A long site lined with aromatic and aliphatic side chains, with charges and amides scattered among them, poses a double problem: a binder must cover the nonpolar surface without leaving polar groups stranded. The target here, a bacterial phasin domain-containing protein, presents such a site. All the structures and outcomes that follow are model predictions, and none has been measured.

Target sequence: MPTHAELATSLLVDAAEFFRTLAEQNEPLREQMTENANVFEQMAELLLKNPTGDLDGAKLADLAGKLLKDSATFFNTLAEQNEPIRKMMMENASVYIKIADLLMKNPLGEINAS

Starting minibinder, 69 residues: MSLLKKNIEAVQKQMQDPDFRKQVQDAFNDPFSSEFYVLLARVLTNGSPEDRKELRAFLKKYGLADDDD

Modelled complex:
């Protein structure tokens, strides 16, 4: 079973790919979205290598959890005014929040889905 | 399985609409234009002692880091 950190890593990478796709299609945000995609990927790598580690006095799990929760805020805001993607975006936001909470509580925990 | 993969195709179609592109800009800038992301990006890119000190001070101020200098 994947650990919470492994799931969070996957969600961070997915969000990074999403941001890169939007950056290519939205010139005013291209530079900022690309930079944030890089941040998400680097945090995913750090978290996967050392799930209980720190970065300058903060737990990697807490930093990654913030990135996941901020992504959920973004998804919900898009969903609010965009009916064709609303349900999918809200479902993604719910998953990101749930994994962020699990990660911050216990990065080495496993999903009890068996 | 990536939940966002299915969303990418739907969002790509919406990106042809300038109103939707503006919604993306506004939705993204609310959480991701904060000082936190600027500081974190600098540390992850270069990691100078000054950049690390500034990020640590920010994290302590907002309760995100332990104070063990």
């Amino acid at each position: 079973m994947p650990t919470h950190a492994e799931l969070a890593t996957s969600l961070l990478v997915d969000a990074a790919e999403f941001f890169r796709t939007l950056a290519e299609q939205n010139e005013p945000l291209r530079e900022q979205m690309t930079e944030n995609a890089n941040v998400f990927e680097q945090m995913a790598e750090l978290l996967l290598k050392n799930p209980t580690g720190d970065l300058d006095g903060a737990k990697l799990a807490d930093l990654a959890g913030k990135l996941l929760k901020d992504s959920a805020t973004f998804f919900n805001t898009l969903a609010e005014q965009n009916e064709p993607i609303r349900k999918m975006m809200m479902e993604n936001a719910s998953v990101y929040i749930k994994i962020a909470d699990l990660l911050m509580k216990n990065p080495l925990g496993e999903i009890n889905a068996s | 399985m990536s939940l966002l993969k299915k969303n990418i195709e739907a969002v790509q179609k919406q990106m042809q609409d300038p109103d939707f592109r503006k919604q993306v800009q506004d939705a993204f800038n609310d959480p991701f234009s904060s000082e936190f992301y600027v500081l974190l990006a600098r540390v992850l890119t270069n990691g100078s002692p000054e950049d690390r000190k500034e990020l640590r001070a920010f994290l302590k101020k907002y309760g995100l880091a332990d104070d063990d200098d």

Binder helix 1 lies along target F18, I85 and M88, and helix 2 meets target F19, F40 and F74. Helix 3 covers target V39, M43 and L67, while helix 4 and the tail reach the target loop around D56. Each design is compared with the baseline, the best sequence so far.

The first design combines R21→K, Y37→V and L64→H, and its predicted affinity is lower. In the baseline, binder R21 makes a backbone hydrogen bond with target N26, Y37 rests on target L67 and hydrogen-bonds to D70, and binder L64 touches target K66. The variant cannot be placed reliably. Valine lacks tyrosine's reach and hydroxyl, a plausible cost, but no replacement can be blamed individually.

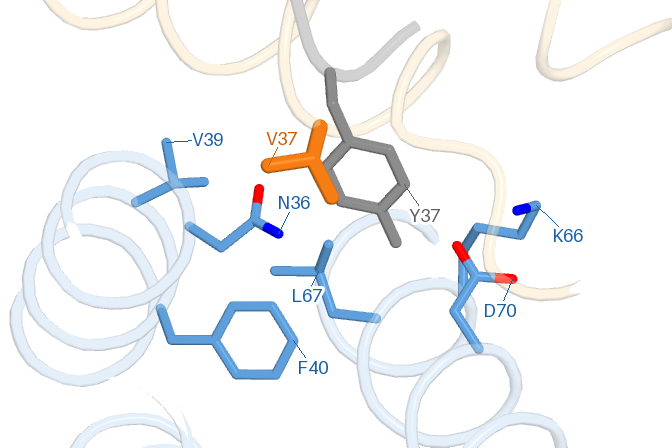
Y37→V near target L67 and D70, with the old side chain gray, the new one orange and target residues blue. Each close-up shows one of several predicted models, with close polar atoms joined by dashes; the text follows the consensus of the predictions, so the two can differ.

P31→I, in helix 2, gives a better predicted binder. Proline touches only target D70, whereas isoleucine also reaches T73 and F74. The wider nonpolar contact, perhaps helped by restoring a backbone NH to the helix, appears to outweigh some packing lost by neighboring binder residues. This design becomes the baseline.

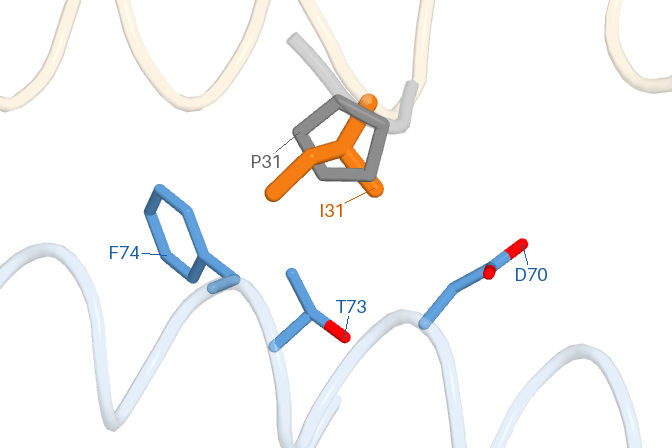
P31→I beside target D70, T73 and F74.

With R56→H in helix 4, predicted affinity is far lower. The binder's arginine lies against target D56, and with histidine no dependable binding arrangement emerges. A shorter, mostly neutral side chain probably suits this acidic spot less well, although that contact alone hardly explains so large a fall. Arginine stays.

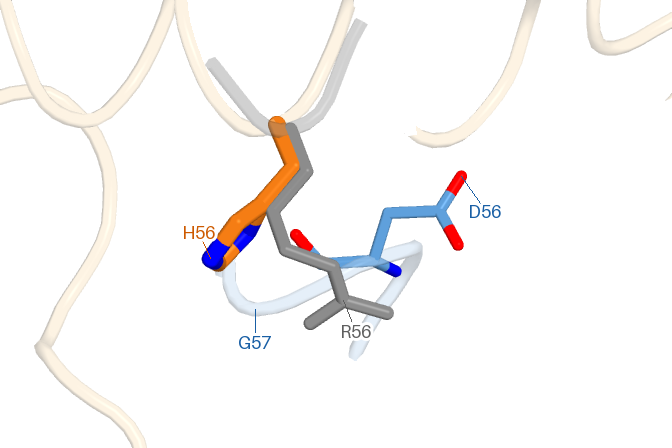
R56→H near target D56 and G57.

The helix 1 replacement N7→T is superior by the score and is carried forward. Threonine keeps asparagine's contacts with target M88 and M89 and adds a hydrogen bond to target N92. Contacts also shift elsewhere, with binder A10 settling onto target M88. The gain could reflect the new bond or simply a more compact side chain beside the methionines.

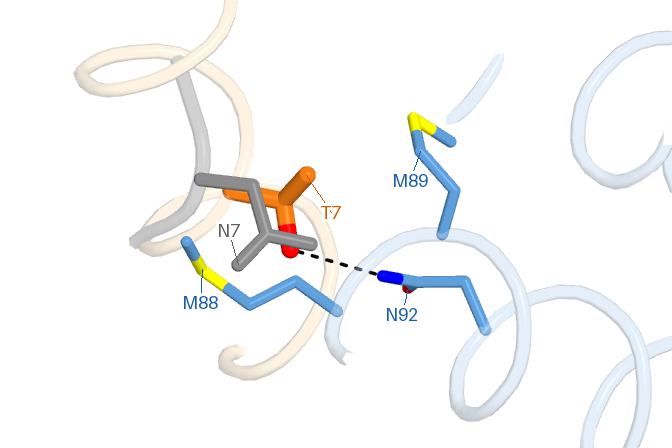
N7→T among target M88, M89 and N92.

A design carrying R52→P is predicted to bind more weakly. Binder R52 forms a salt bridge with target D56, which proline scarcely reaches, and binder R56 also loses its packing there. The missing charge is a likely cause, and proline may additionally distort helix 4. The baseline is unchanged.

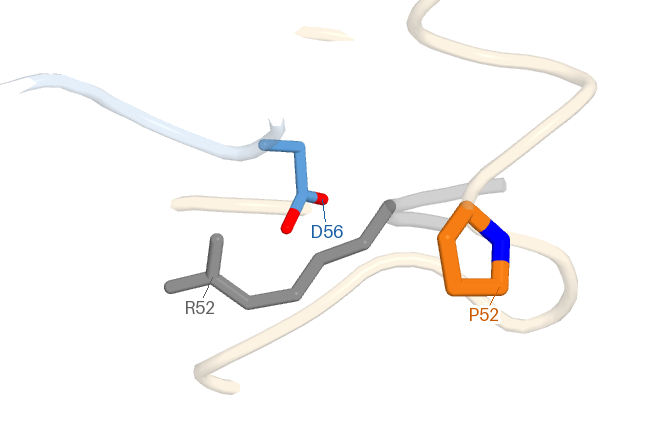
R52→P near target D56, with the old binder laid onto the new pose.

Together, T7→V, V11→M and Q25→L make a poorer predicted binder. Each new side chain keeps its predecessor's packing partners, including target F18 and I85 for position 11. However, valine cannot make threonine's hydrogen bond to target N92, nor leucine glutamine's bond to target N26. Lost polar pairing or methionine's extra length could be responsible, and all three replacements are dropped.

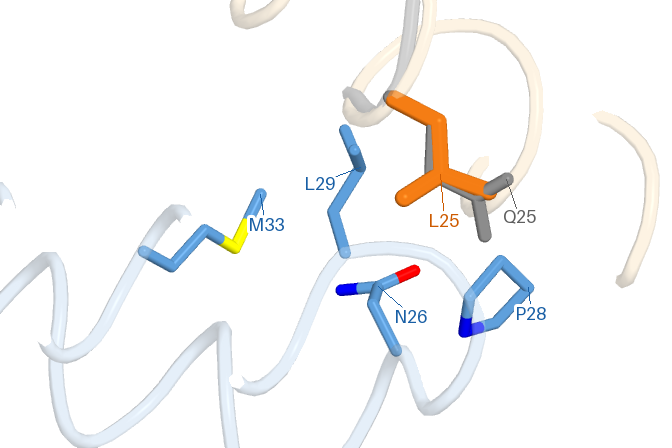
Q25→L beside target N26, P28, L29 and M33.

F20→N, in helix 2, leaves predicted affinity about the same. The phenyl ring lies against target N82 and I85, while asparagine only grazes N82. Binder Q14 takes over from binder Q23 in hydrogen-bonding to that residue, and binder Q12 gains contact with target Q25. These adjustments may offset the lost packing. The baseline keeps phenylalanine.

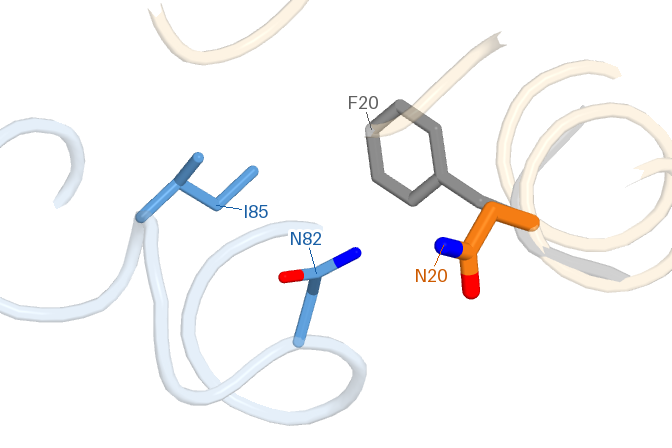
F20→N next to target N82 and I85.

At the same position, F20→S is inferior by the score and is set aside. Serine makes no lasting contact with the target. Helix 1 also rearranges, gaining some contacts but losing the bond from binder T7 to target N92 and the packing of binder V11 on target I85. Since asparagine is tolerated, losing the ring is an insufficient explanation; the difference may lie in how the neighbors adjust.

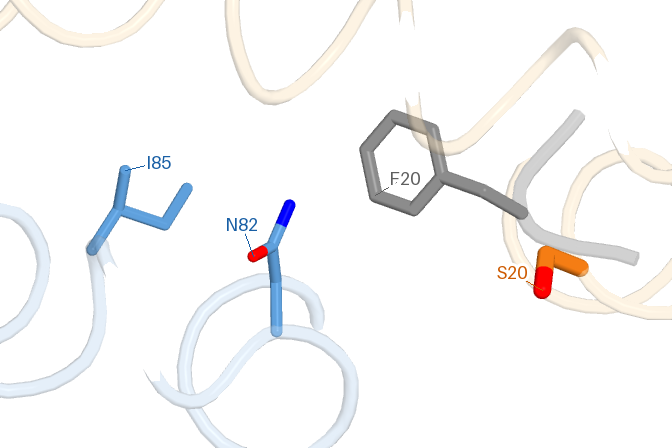
F20→S next to target N82 and I85.

The tail replacement D68→Y makes no appreciable difference to predicted affinity and is not adopted. Neither aspartate nor tyrosine holds a steady contact with the target, which presumably explains why so large a chemical change matters so little.

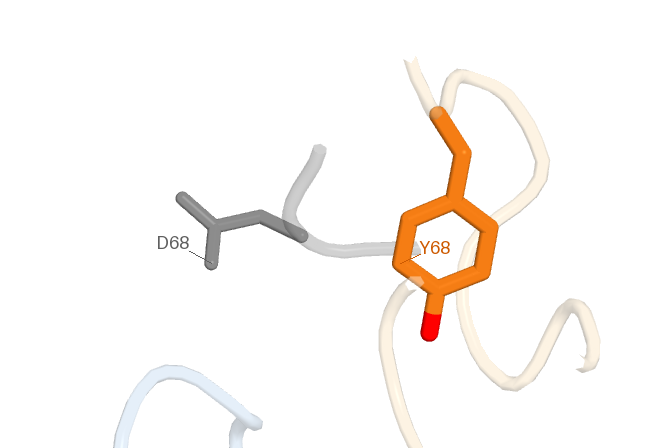
D68→Y, with the old binder laid onto the new pose and no target residue close enough to draw.

Predicted affinity is higher with L64→Y, also in the tail. In the current baseline, leucine only brushes target A58, whereas tyrosine lies against target K66. An aromatic ring is a reasonable partner for lysine, whose charge sits at the end of a long hydrocarbon chain, and this may steady the tail. Y64 joins the baseline.

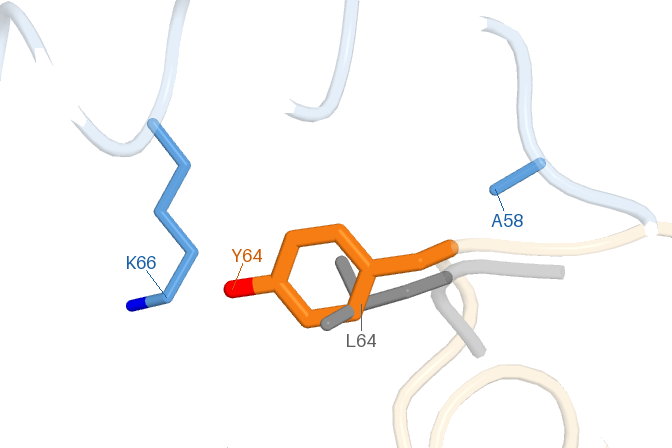
L64→Y near target A58 and K66.

F32→I produces a far poorer predicted binder. From helix 2, phenylalanine nestles among target F19, F40 and F74 and also touches N36 and D70. The isoleucine variant has no trustworthy placement. It seems that being nonpolar is not enough here, since a short, branched side chain is unlikely to fill the space a flat ring occupies among other rings. Phenylalanine is retained.

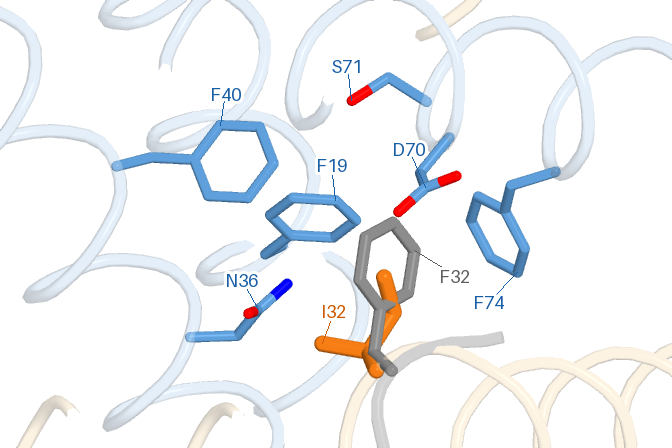
F32→I among target F19, F40 and F74, with the variant laid onto the earlier design's pose.

The T7→A design is level with the baseline by the score. Alanine still touches target M88 but gives up M89 and the hydrogen bond to N92, while binder L3 gains a backbone hydrogen bond with target N92. Threonine's own bond therefore looks dispensable, and small size may better explain its advantage over asparagine. Threonine remains in place.

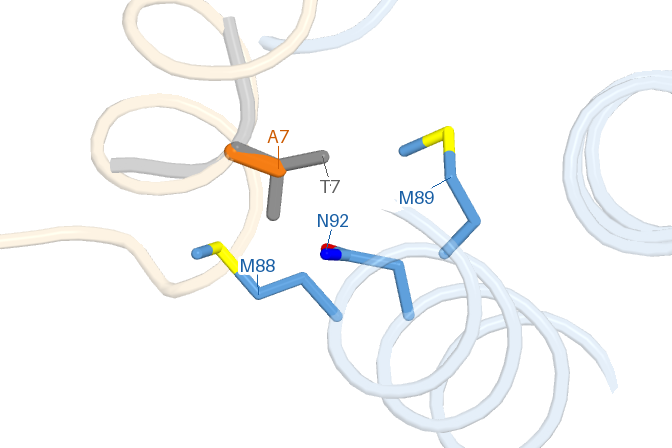
T7→A among target M88, M89 and N92.

With R21→H in helix 2, the design is predicted to bind more weakly. Arginine makes only glancing contact with target Q25 and N26, while histidine hydrogen-bonds to both, in the case of Q25 through its backbone. Yet binder M15 loses target L22, and binder Q25 loses its packing against target N26 and P28. The new bonds may come at the expense of more useful contacts, and histidine is not kept.

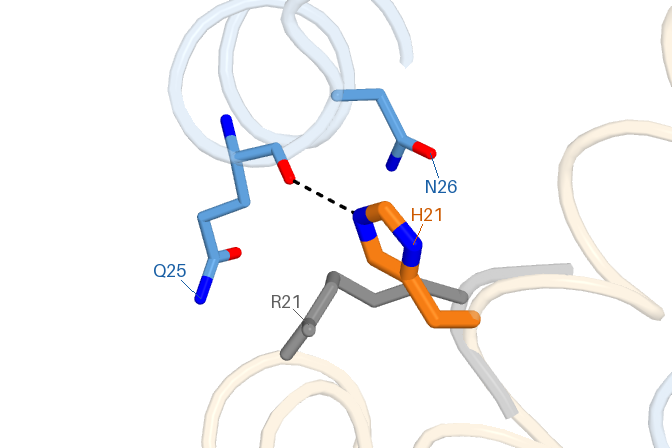
R21→H beside target Q25 and N26.

Pairing A10→L with L55→F gives higher predicted affinity, and both enter the baseline. In helix 1, leucine offers target M88 more nonpolar surface than alanine does. In helix 4, phenylalanine keeps the contact with target D56 and extends to target L55, while binder L59 gains contacts with target D56 and A58. Fuller packing at either place could account for the result.

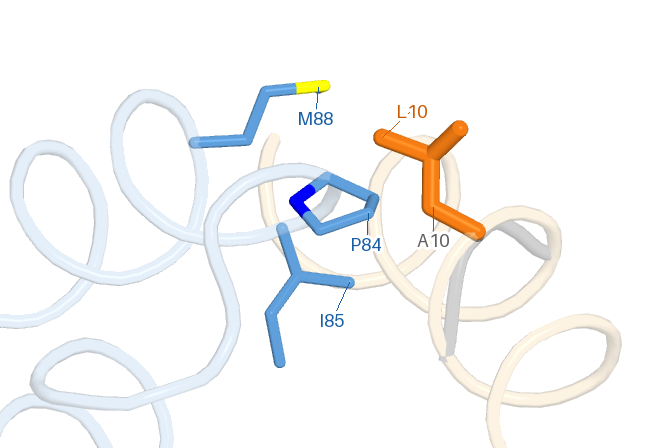
A10→L near target P84, I85 and M88.

D66→P is predicted to bind about as tightly as the baseline, which stands. Both side chains sit at the very edge of contact with target G57. This part of the tail apparently needs no negative charge and can accommodate proline's restricted backbone.

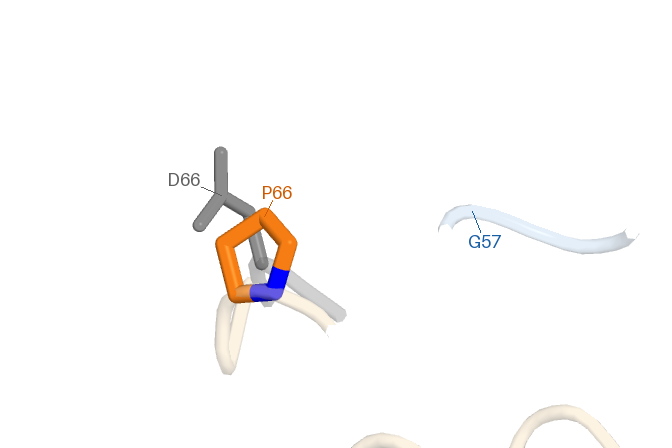
D66→P near target G57.

The combination of I8→L, N29→I and T45→K is predicted to bind more tightly and becomes the baseline. Position 8 still lies against target F18 and T21. Position 29 still meets target L29, now with a better matched, nonpolar side chain. Position 45 trades a marginal contact with target Q42 for one with E35, where lysine may feel some attraction. The contacts change too little to identify the source of the gain.

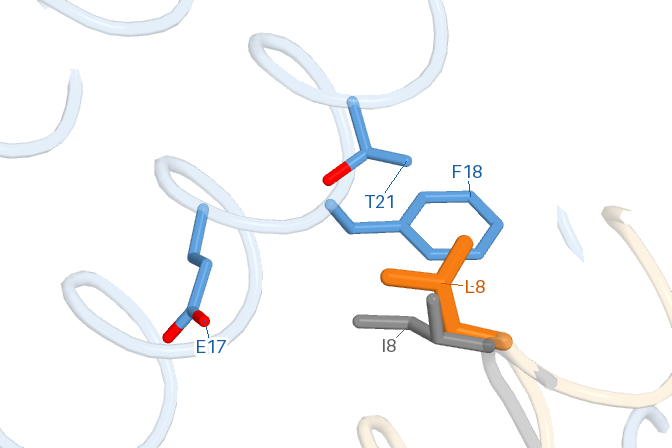
I8→L beside target E17, F18 and T21.

This design is the best overall and a far better predicted binder than the start, with a confidently modelled interface. It carries N7→T, I8→L, A10→L, N29→I, P31→I, T45→K, L55→F and L64→Y.

Final sequence: MSLLKKTLELVQKQMQDPDFRKQVQDAFIDIFSSEFYVLLARVLKNGSPEDRKEFRAFLKKYGYADDDD

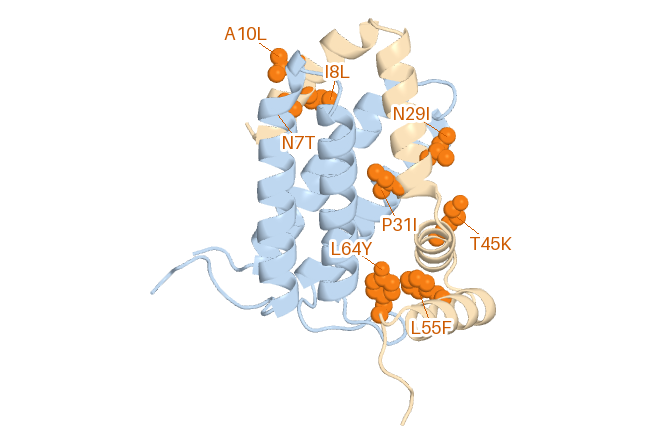
The whole final complex, with the target pale blue, the binder pale orange and side chains that differ from the start as orange spheres.

The predictions favor a binder with an aromatic center: F32 among target F19, F40 and F74, flanked by binder F28 and a nonpolar side chain such as isoleucine at 31. Along helix 1 they favor a compact residue at 7, threonine or alanine, with nonpolar neighbors covering target F18 and M88. At the acidic target residue D56 they favor arginine at binder positions 52 and 56, and beside target K66, tyrosine at 64. Larger nonpolar residues at 10 and 55, isoleucine at 29, and the hydrogen-bonding binder residues Q25 and Y37 fit the best model, though their evidence comes only from combined replacements.

The changes to avoid, by these predictions, are isoleucine in place of the ring at 32, histidine at 56 or 21, proline at 52 and serine at 20. Binder positions 66 and 68 hardly engage the target, and they tolerate the replacements tried without benefiting from them.